# Editing a minibinder against a Brevibacillus nuclease-domain protein

A surface that mixes lysines and arginines with exposed aromatic and aliphatic side chains poses a double problem: a binder must cover the oily patches while leaving each nearby charge either paired or in water. Such a site lies on the Phage-Barnase-EndoU-ColicinE5/D-RelE like nuclease 3 domain-containing protein from Brevibacillus, the target of this 88-residue minibinder. None of these binders was made or assayed; all structures and binding effects were predicted.

Target sequence: MLIKEQADFGFMYSLSEESGIKIHEHAIKRYKQRVESGLNLEECVATIVKKYQEGRKEKGKDRKKRDFIEKATLSYFNDEQYIVAYKKRDYLLIATIAKNTILLEPTTGKPKIALKKEENDKKNKSPYRRNDIDRYLHQIWNK

Starting binder: QKLEDLLDGEVRFRQYQSSKGNLYNIFVYFFEDEEGFPVAEIFPVKVDEDGDPLKPVKDQIFIPLDPDSDHVEDLVFQEAVELVEENQ

Computed backbone of the complex, before any changes:
């Protein structure tokens, strides 16, 4: 019986209330897109848990610039693909599915539309802060 | 690009022209959740030819990150492009 819970962001799933392993909805999306399509939600959750448990575990790189950033645990289920897990306070969160290699497709190009004014170009070239996005989206309501 | 360099409070921005020819402004914000784990917030916004916002693609898109990746920003933007293509 599948348990759905709200995470800090989005939802996560577990196979039981007692489960110490919870799967973020993003990991489910990535697994179905990049590993195995055609699974229903319960099948996907069960399969991801099994692959995590059976996989070869490695610790992620130490990327500390902040005192409390924890390394991920990587569980490889083949030579190129691995499950990324974070140790939360009371459970293990399977956060996403990743690959060893670089993405095969390039990203998009540079922005075509500049929102900068002349006075901004010379002083502090800071394109956007998080609050600027809220202001930008509010333009939709005023049109 | 190192993940810690993305956690500076600045929003990253790219424009994307979809397979149907529609223009999108895609903003990405990198932050840490309450326990210090890295997350990206994505804002893909359909725009007109002048770049004015018409419609957000989806509300509240959050992606947990792989801190071991050296291509975090590019991977998040690629995911945003996939979302645009799925929701047009």
């Amino acid at each position: 019986m599948l348990i759905k819970e709200q995470a800090d962001f989005g939802f996560m799933y577990s196979l039981s209330e007692e489960s110490g392993i919870k799967i973020h909805e993003h990991a489910i999306k990535r697994y179905k897109q990049r590993v195995e399509s055609g699974l229903n939600l319960e099948e996907c959750v069960a399969t991801i848990v099994k692959k995590y448990q059976e996989g070869r575990k490695e610790k992620g790189k130490d990327r500390k610039k902040r005192d409390f950033i924890e390394k991920a645990t990587l569980s490889y289920f083949n030579d190129e693909q691995y499950i990324v897990a974070y140790k939360k306070r009371d459970y293990l969160l399977i956060a996403t599915i990743a690959k060893n290699t670089i993405l095969l497709e390039p990203t998009t190009g540079k922005p075509k539309i500049a929102l900068k004014k002349e006075e901004n170009d010379k002083k502090n070239k800071s394109p956007y802060r998080r609050n600027d996005i809220d202001r930008y989206l509010h333009q939709i309501w005023n049109k | 690009q190192k993940l810690e360099d993305l956690l500076d409070g600045e929003v990253r921005f790219r424009q994307y022209q979809s397979s149907k020819g529609n223009l999108y402004n895609i903003f990405v914000y990198f932050f840490e959740d309450e326990e210090g784990f890295p997350v990206a917030e994505i804002f893909p916004v359909k725009v007109d030819e002048d770049g004015d916002p018409l419609k957000p693609v989806k509300d509240q898109i959050f992606i947990p990150l792989d801190p071991d990746s050296d291509h975090v920003e590019d991977l998040v933007f690629q995911e945003a492009v996939e979302l645009v293509e799925e929701n047009q």

Each variant was built from the running best, initially the starting binder. Edited positions belong to the binder, and target residues are marked as such.

## Lys2Glu + Glu79Leu

Lys2 grazed target Arg63, while the helical Glu79 hydrogen-bonded to target His26 and formed a salt bridge with target Arg30. The variant was predicted to perform far worse than the running best. No reliable binding mode emerged. Leucine can make neither polar contact, a plausible cause, although the charge reversal at position 2 may have contributed.

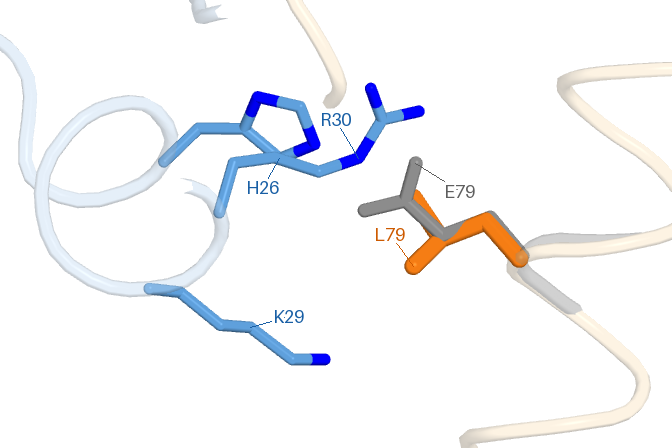
Glu79Leu overlaid on the earlier pose, with the old side chain gray, the new one orange, and target His26, Lys29 and Arg30 blue. The close-ups each come from a single predicted structure, whose polar contacts are dashed; only those that persist from model to model count as bonds in the text.

## Gln17Asp + Asn25Trp

Gln17 had no lasting target contact, and Asn25, on the second strand, hydrogen-bonded to target Tyr136. The pair was computed to be strongly unfavorable for binding. The binder could not be placed with confidence, perhaps because a bulky indole did not fit where a small amide had sat.

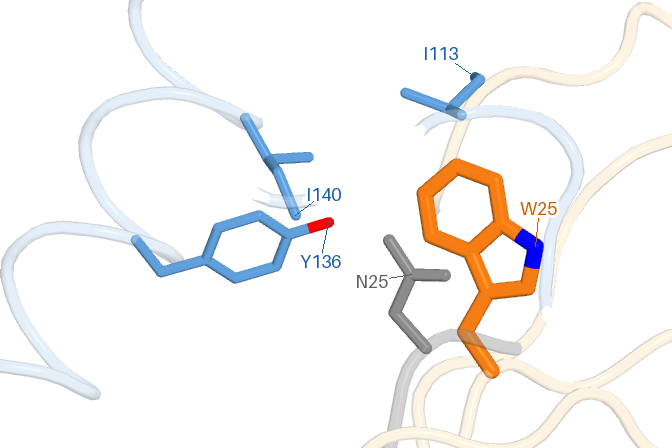
Asn25Trp beside target Ile113, Tyr136 and Ile140.

## Glu35Asp + Phe37Met

The loop residue Glu35 formed a salt bridge with target Lys88, and Phe37, on the third strand, lay against target Tyr86 and Lys88. The edits were expected to improve binding greatly, and both were carried forward. Asp35 kept the bridge, while Met37 kept both contacts and also reached target Leu93. Elsewhere, a like-charge approach between binder Asp33 and target Asp8 disappeared. Flexible methionine may have fitted this patch better than a rigid ring, but neither edit was tried alone.

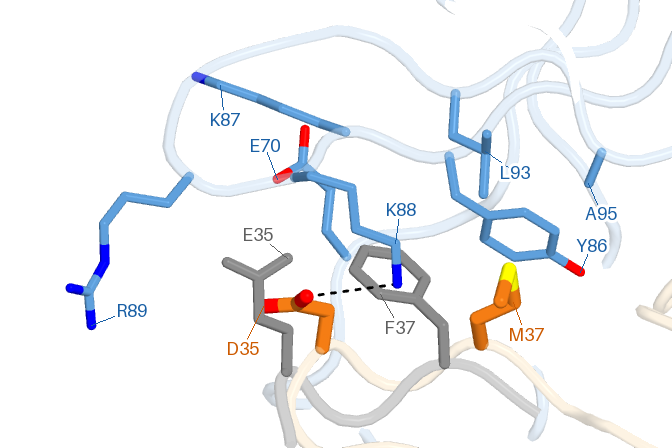
Glu35Asp + Phe37Met near target Tyr86, Lys88 and Leu93.

## Glu41Arg + Val47Ile + Asp66Asn

On the third strand, Glu41 paired with target Arg130 and Val47 brushed target Tyr136. The loop residue Asp66 hydrogen-bonded to target Tyr82. In the prediction, this variant performed worse than the running best. Asn66 preserved its contacts, Ile47 had no steady partner, and Arg41 switched to target Asp134. Binder Asn25 and Val45 lost target Tyr136, suggesting that the charge reversal disturbed how the sheet sat.

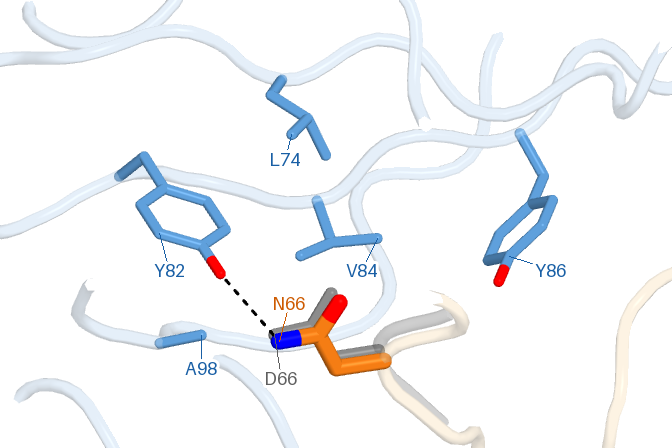
Asp66Asn among target Tyr82, Val84 and Ala98.

## Leu65Ile + Gln78Asn

Leu65, in a loop, hydrogen-bonded through its backbone to target Tyr86; the helical Gln78 had no regular partner. The combination was modelled as unfavorable for binding. Ile65 retained the bond, and Asn78 skimmed target Glu105 and Thr107. Binder Asp33 again approached target Asp8, but the contacts offered no clear explanation.

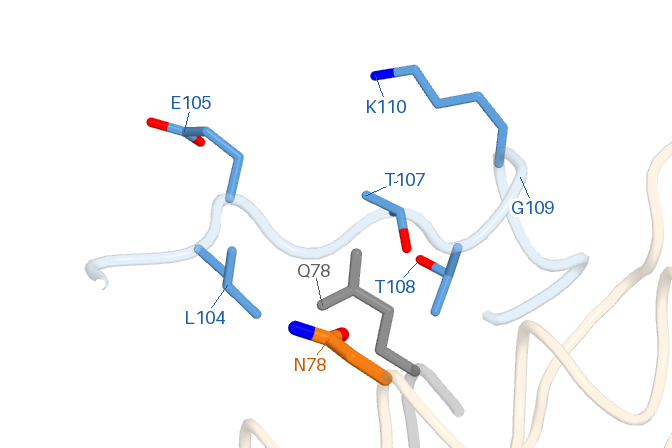
Gln78Asn near target Glu105 and Thr107.

## Ser18Glu + Phe62Leu + Leu65Ser

Ser18 made no sustained contact, Phe62 on the fifth strand rested against target Phe9, and Leu65 made its backbone bond to target Tyr86. The edits were expected to weaken binding greatly. The binder shifted: Leu62 met target Phe9 and Ala95, Ser65 lost the bond, and Glu18 remained unengaged. Since serine has the same backbone groups, the leucine side chain may have served to position the loop.

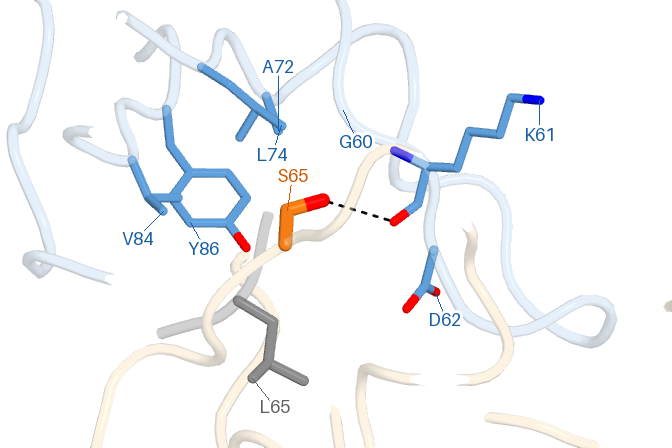
Leu65Ser near target Ala72, Leu74, Val84 and Tyr86, with the old binder overlaid on the new pose.

## Asp35Glu + Asp68Glu

Asp35 paired with target Lys88, and the loop residue Asp68 touched target Gly60 and bonded to the backbone of target Lys61. The variant was predicted to perform on par with the running best and was not kept. Both longer acids preserved these contacts, with Glu35 adding a bond to the backbone of target Arg89 and Glu68 reaching target Leu74. This hinted that Met37 drove the earlier gain, unless the two edits here offset each other.

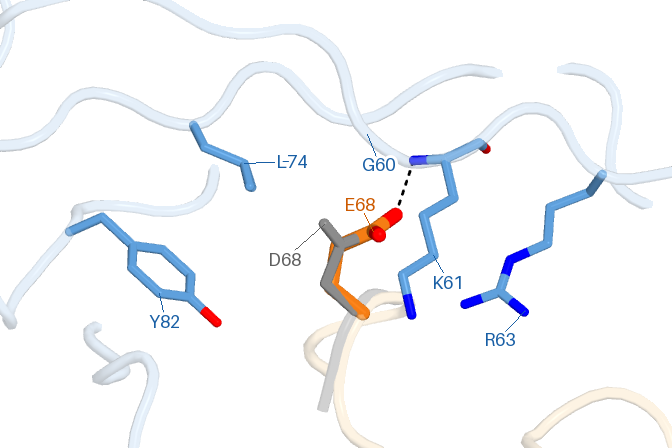
Asp68Glu beside target Gly60, Lys61 and Leu74.

## Pro67Ser + Gln78Asp

Pro67, in a loop, sat against target Ala72, while Gln78 lacked a steady contact. The pair was computed to be neutral for binding and was set aside. Ser67 made a backbone hydrogen bond to target Tyr86, and Asp78 met target Thr107. These gains may merely have balanced the loss of proline's packing and rigidity.

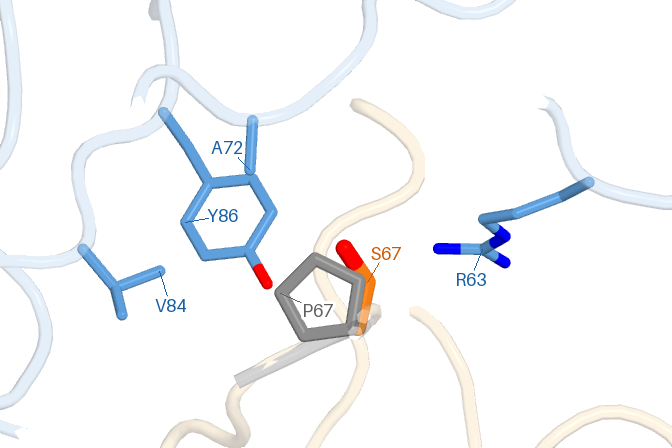
Pro67Ser near target Ala72 and Tyr86.

## Leu3Arg + Asp33Asn

Leu3 lightly touched target Arg63. Asp33, on the second strand, contacted target Phe9 and formed a salt bridge with target Lys88. The edits were expected to weaken binding sharply. In a shifted pose, Asn33 hydrogen-bonded to target Asp8 and Arg3 lay against target Arg63. Either losing the bridge or bringing two arginines together could have been costly.

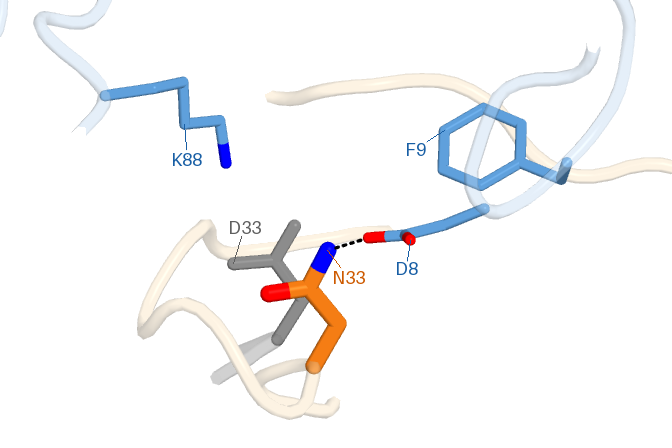
Asp33Asn with target Asp8, Phe9 and Lys88.

## Arg14Leu + Tyr16Lys + Ile63Val

On the first strand, Arg14 had no stable partner and Tyr16 grazed target Pro111; Ile63, on the fifth, leaned on target His26. Predicted performance matched that of the running best, which was retained. Leu14 just reached target Thr107, Lys16 made no lasting contact, and Val63 still met target His26. A smaller branched hydrophobe apparently sufficed there.

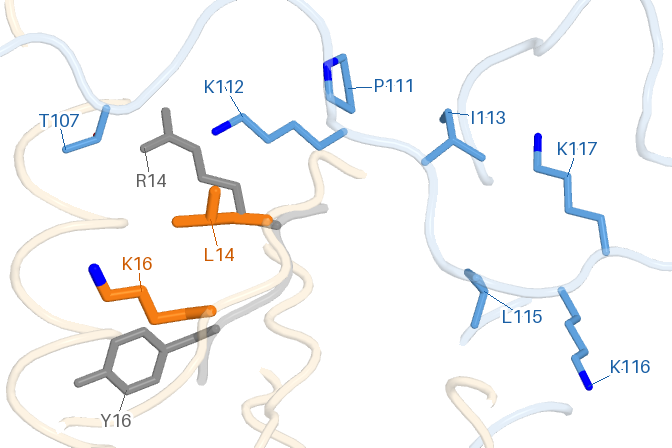
Arg14Leu + Tyr16Lys near target Thr107, Pro111 and Leu115.

## Leu54Lys + Ile63Asn

Leu54, on the fourth strand, brushed target Ile140 and Lys143, and Ile63 contacted target His26. The pair was predicted to be highly unfavorable for binding. No dependable complex was obtained. A polar amide may have spoiled the packing at position 63, or the new lysine may have been repelled by target Lys143.

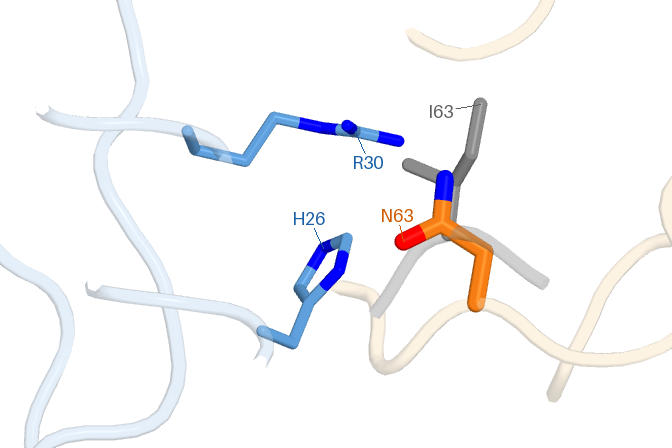
Ile63Asn beside target His26 and Arg30.

## Gln15Arg + Asp68Glu + Val72Pro

Gln15, on the first strand, skimmed target Leu115, Asp68 engaged target Gly60 and Lys61, and Val72, early in the helix, had no steady contact. The edits were expected to improve binding, and all three entered the running best. Arg15 formed a backbone-to-backbone hydrogen bond with target Lys116 and a salt bridge with target Glu118. Glu68 touched target Gly60 and Leu74, while Pro72 stayed unengaged. Anchoring the strand was a plausible cause, especially as Asp68Glu had appeared in a neutral variant, but an effect of proline on the helix could not be excluded.

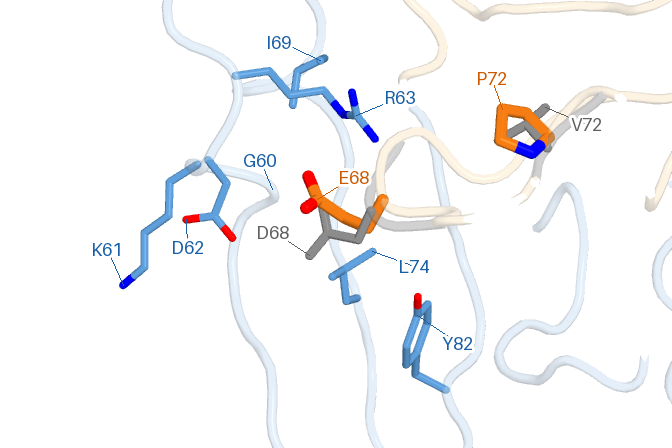
Asp68Glu + Val72Pro with target Gly60, Lys61, Arg63 and Leu74.

## Glu4Leu + Tyr29His + Asp33Ser

Glu4 and Asp33 formed salt bridges with target Arg63 and Lys88 respectively, and Tyr29, on the second strand, lay against target Arg130. As modelled, the variant performed worse than the running best. Leu4 met target Lys65, Arg66 and Phe68, His29 still touched target Arg130, and Ser33 kept only target Phe9. The added packing apparently did not repay the lost charge pairing.

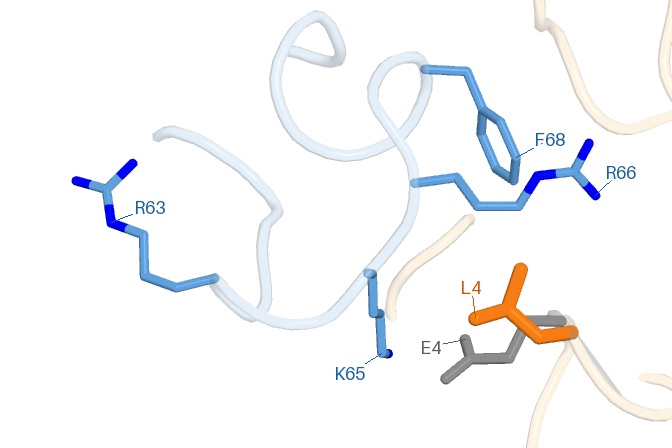
Glu4Leu among target Arg63, Lys65, Arg66 and Phe68.

## Leu3Trp + Phe43Tyr + Glu79Gln

Leu3 now had no regular contact. Phe43, on the third strand, covered target Arg130 and Ile133, and Glu79 engaged target His26 and Arg30. The set was computed to be very unfavorable for binding. The binder's placement became uncertain. Neutralizing position 79 was one possible cause; burying a hydroxyl at 43 and adding bulk at 3 were others.

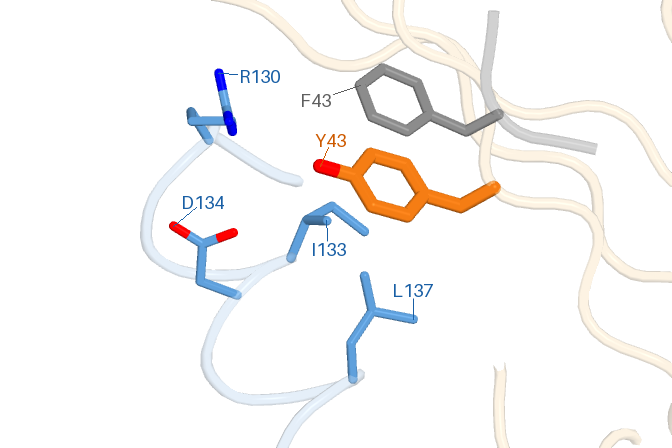
Phe43Tyr near target Arg130, Ile133, Asp134 and Leu137.

## Leu54Met + Leu75Ile

Leu54 grazed target Ile140, and the helical Leu75 had no sustained contact in the running best. The edits were expected to leave binding about as it was, and were not adopted. Met54 and Ile75 were just as peripheral, which probably explained the tolerance for similar hydrophobic side chains.

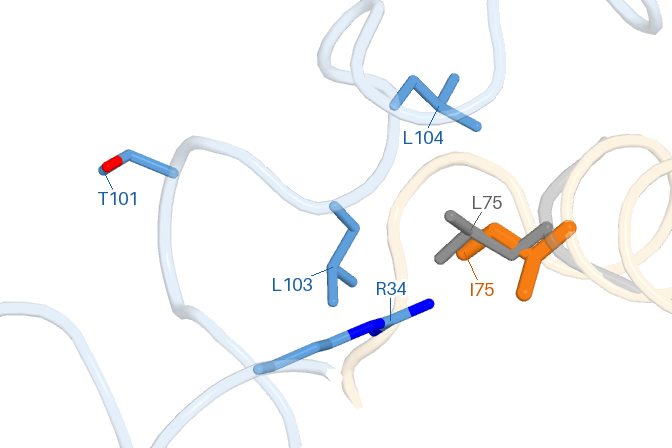
Leu75Ile with target Arg34, Leu103 and Leu104.

## Leu54Arg + Ile63Ser

Leu54 lay at the edge of target Ile140, and Ile63 rested on target His26. The variant was predicted to perform far worse than the running best. Arg54 remained marginal and Ser63 hydrogen-bonded to target His26, but binder Glu4 lost its salt bridge and binder Arg15 its backbone bond. A hydrogen bond seemed a poor substitute for nonpolar packing at 63, although both polar replacements tried there came with a positive charge at 54.

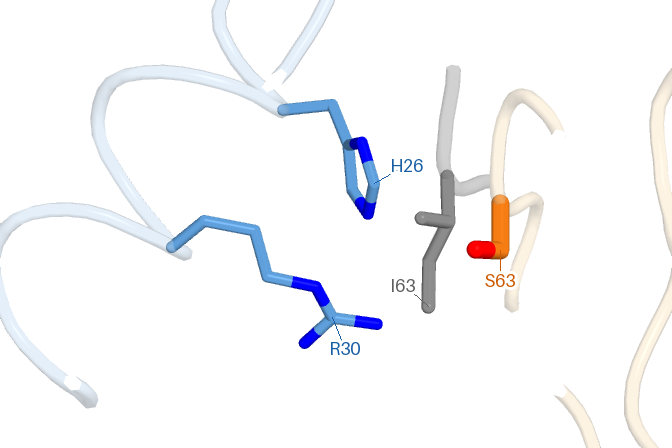
Ile63Ser beside target His26 and Arg30.

## Arg15Pro + Glu79Asn

Arg15 held target Lys116 and Glu118, while Glu79 engaged target His26 and Arg30. The pair was modelled as unfavorable for binding. Pro15, lacking both a charge and a backbone NH, simply lay against target Leu115. Asn79 hydrogen-bonded to target Arg30 but lost the salt bridge and the bond to target His26. Losses at either position could account for the decline.

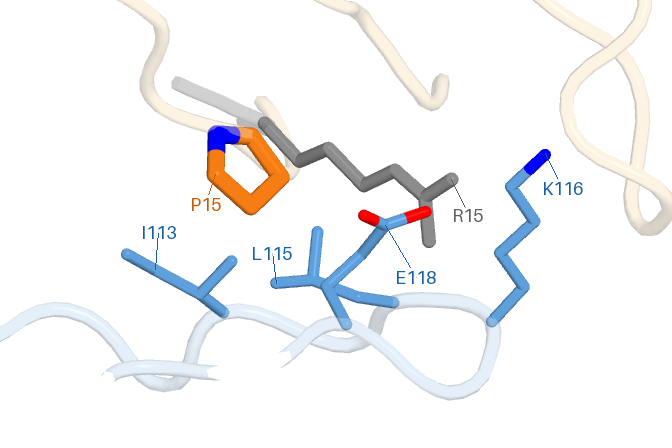
Arg15Pro near target Leu115, Lys116 and Glu118.

## Gln15Arg + Glu35Asp + Phe37Met + Asp68Glu + Val72Pro

The best design overall carried these five edits. It was predicted to bind far better than the starting binder, with a confidently modelled interface.

Final binder: QKLEDLLDGEVRFRRYQSSKGNLYNIFVYFFEDEDGMPVAEIFPVKVDEDGDPLKPVKDQIFIPLDPESDHPEDLVFQEAVELVEENQ

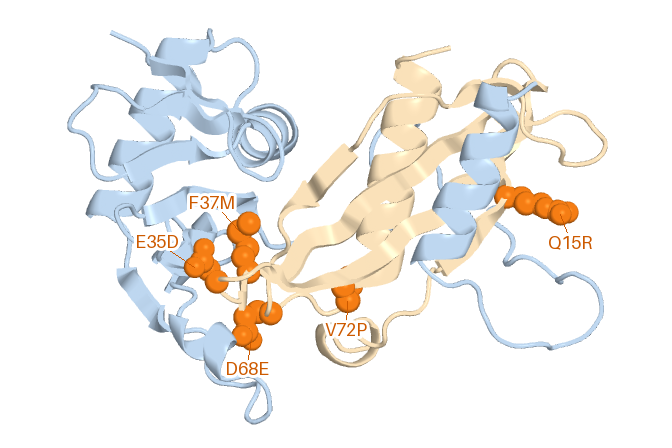
The final complex, with the target pale blue, the binder pale orange, and side chains that differ from the start as orange spheres.

## What the predictions favored

The predictions favored binder acids facing the target's basic residues: Glu79 at target Arg30 and His26, Glu41 at target Arg130, Glu4 at target Arg63, and Asp33 with either acid at 35 beside target Lys88. Binder Arg15 supplied the opposite pairing, with target Glu118, along with a backbone bond to target Lys116.

Between these charges, the favored designs placed nonpolar side chains: Met37 against target Tyr86 and Leu93, Phe43 against target Ile133, Phe62 against target Phe9, and isoleucine or valine at 63 against target His26. They also kept the small Asn25 beside target Tyr136, and Leu65 in the loop bonded to target Tyr86.

Because edits always came in groups, each preference remained an inference. Taken together, the predictions argued against removing the paired acids, introducing tryptophan at 25 or proline at 15, replacing Leu65, or combining a polar residue at 63 with a positive one at 54. New contacts elsewhere did not make up for such changes.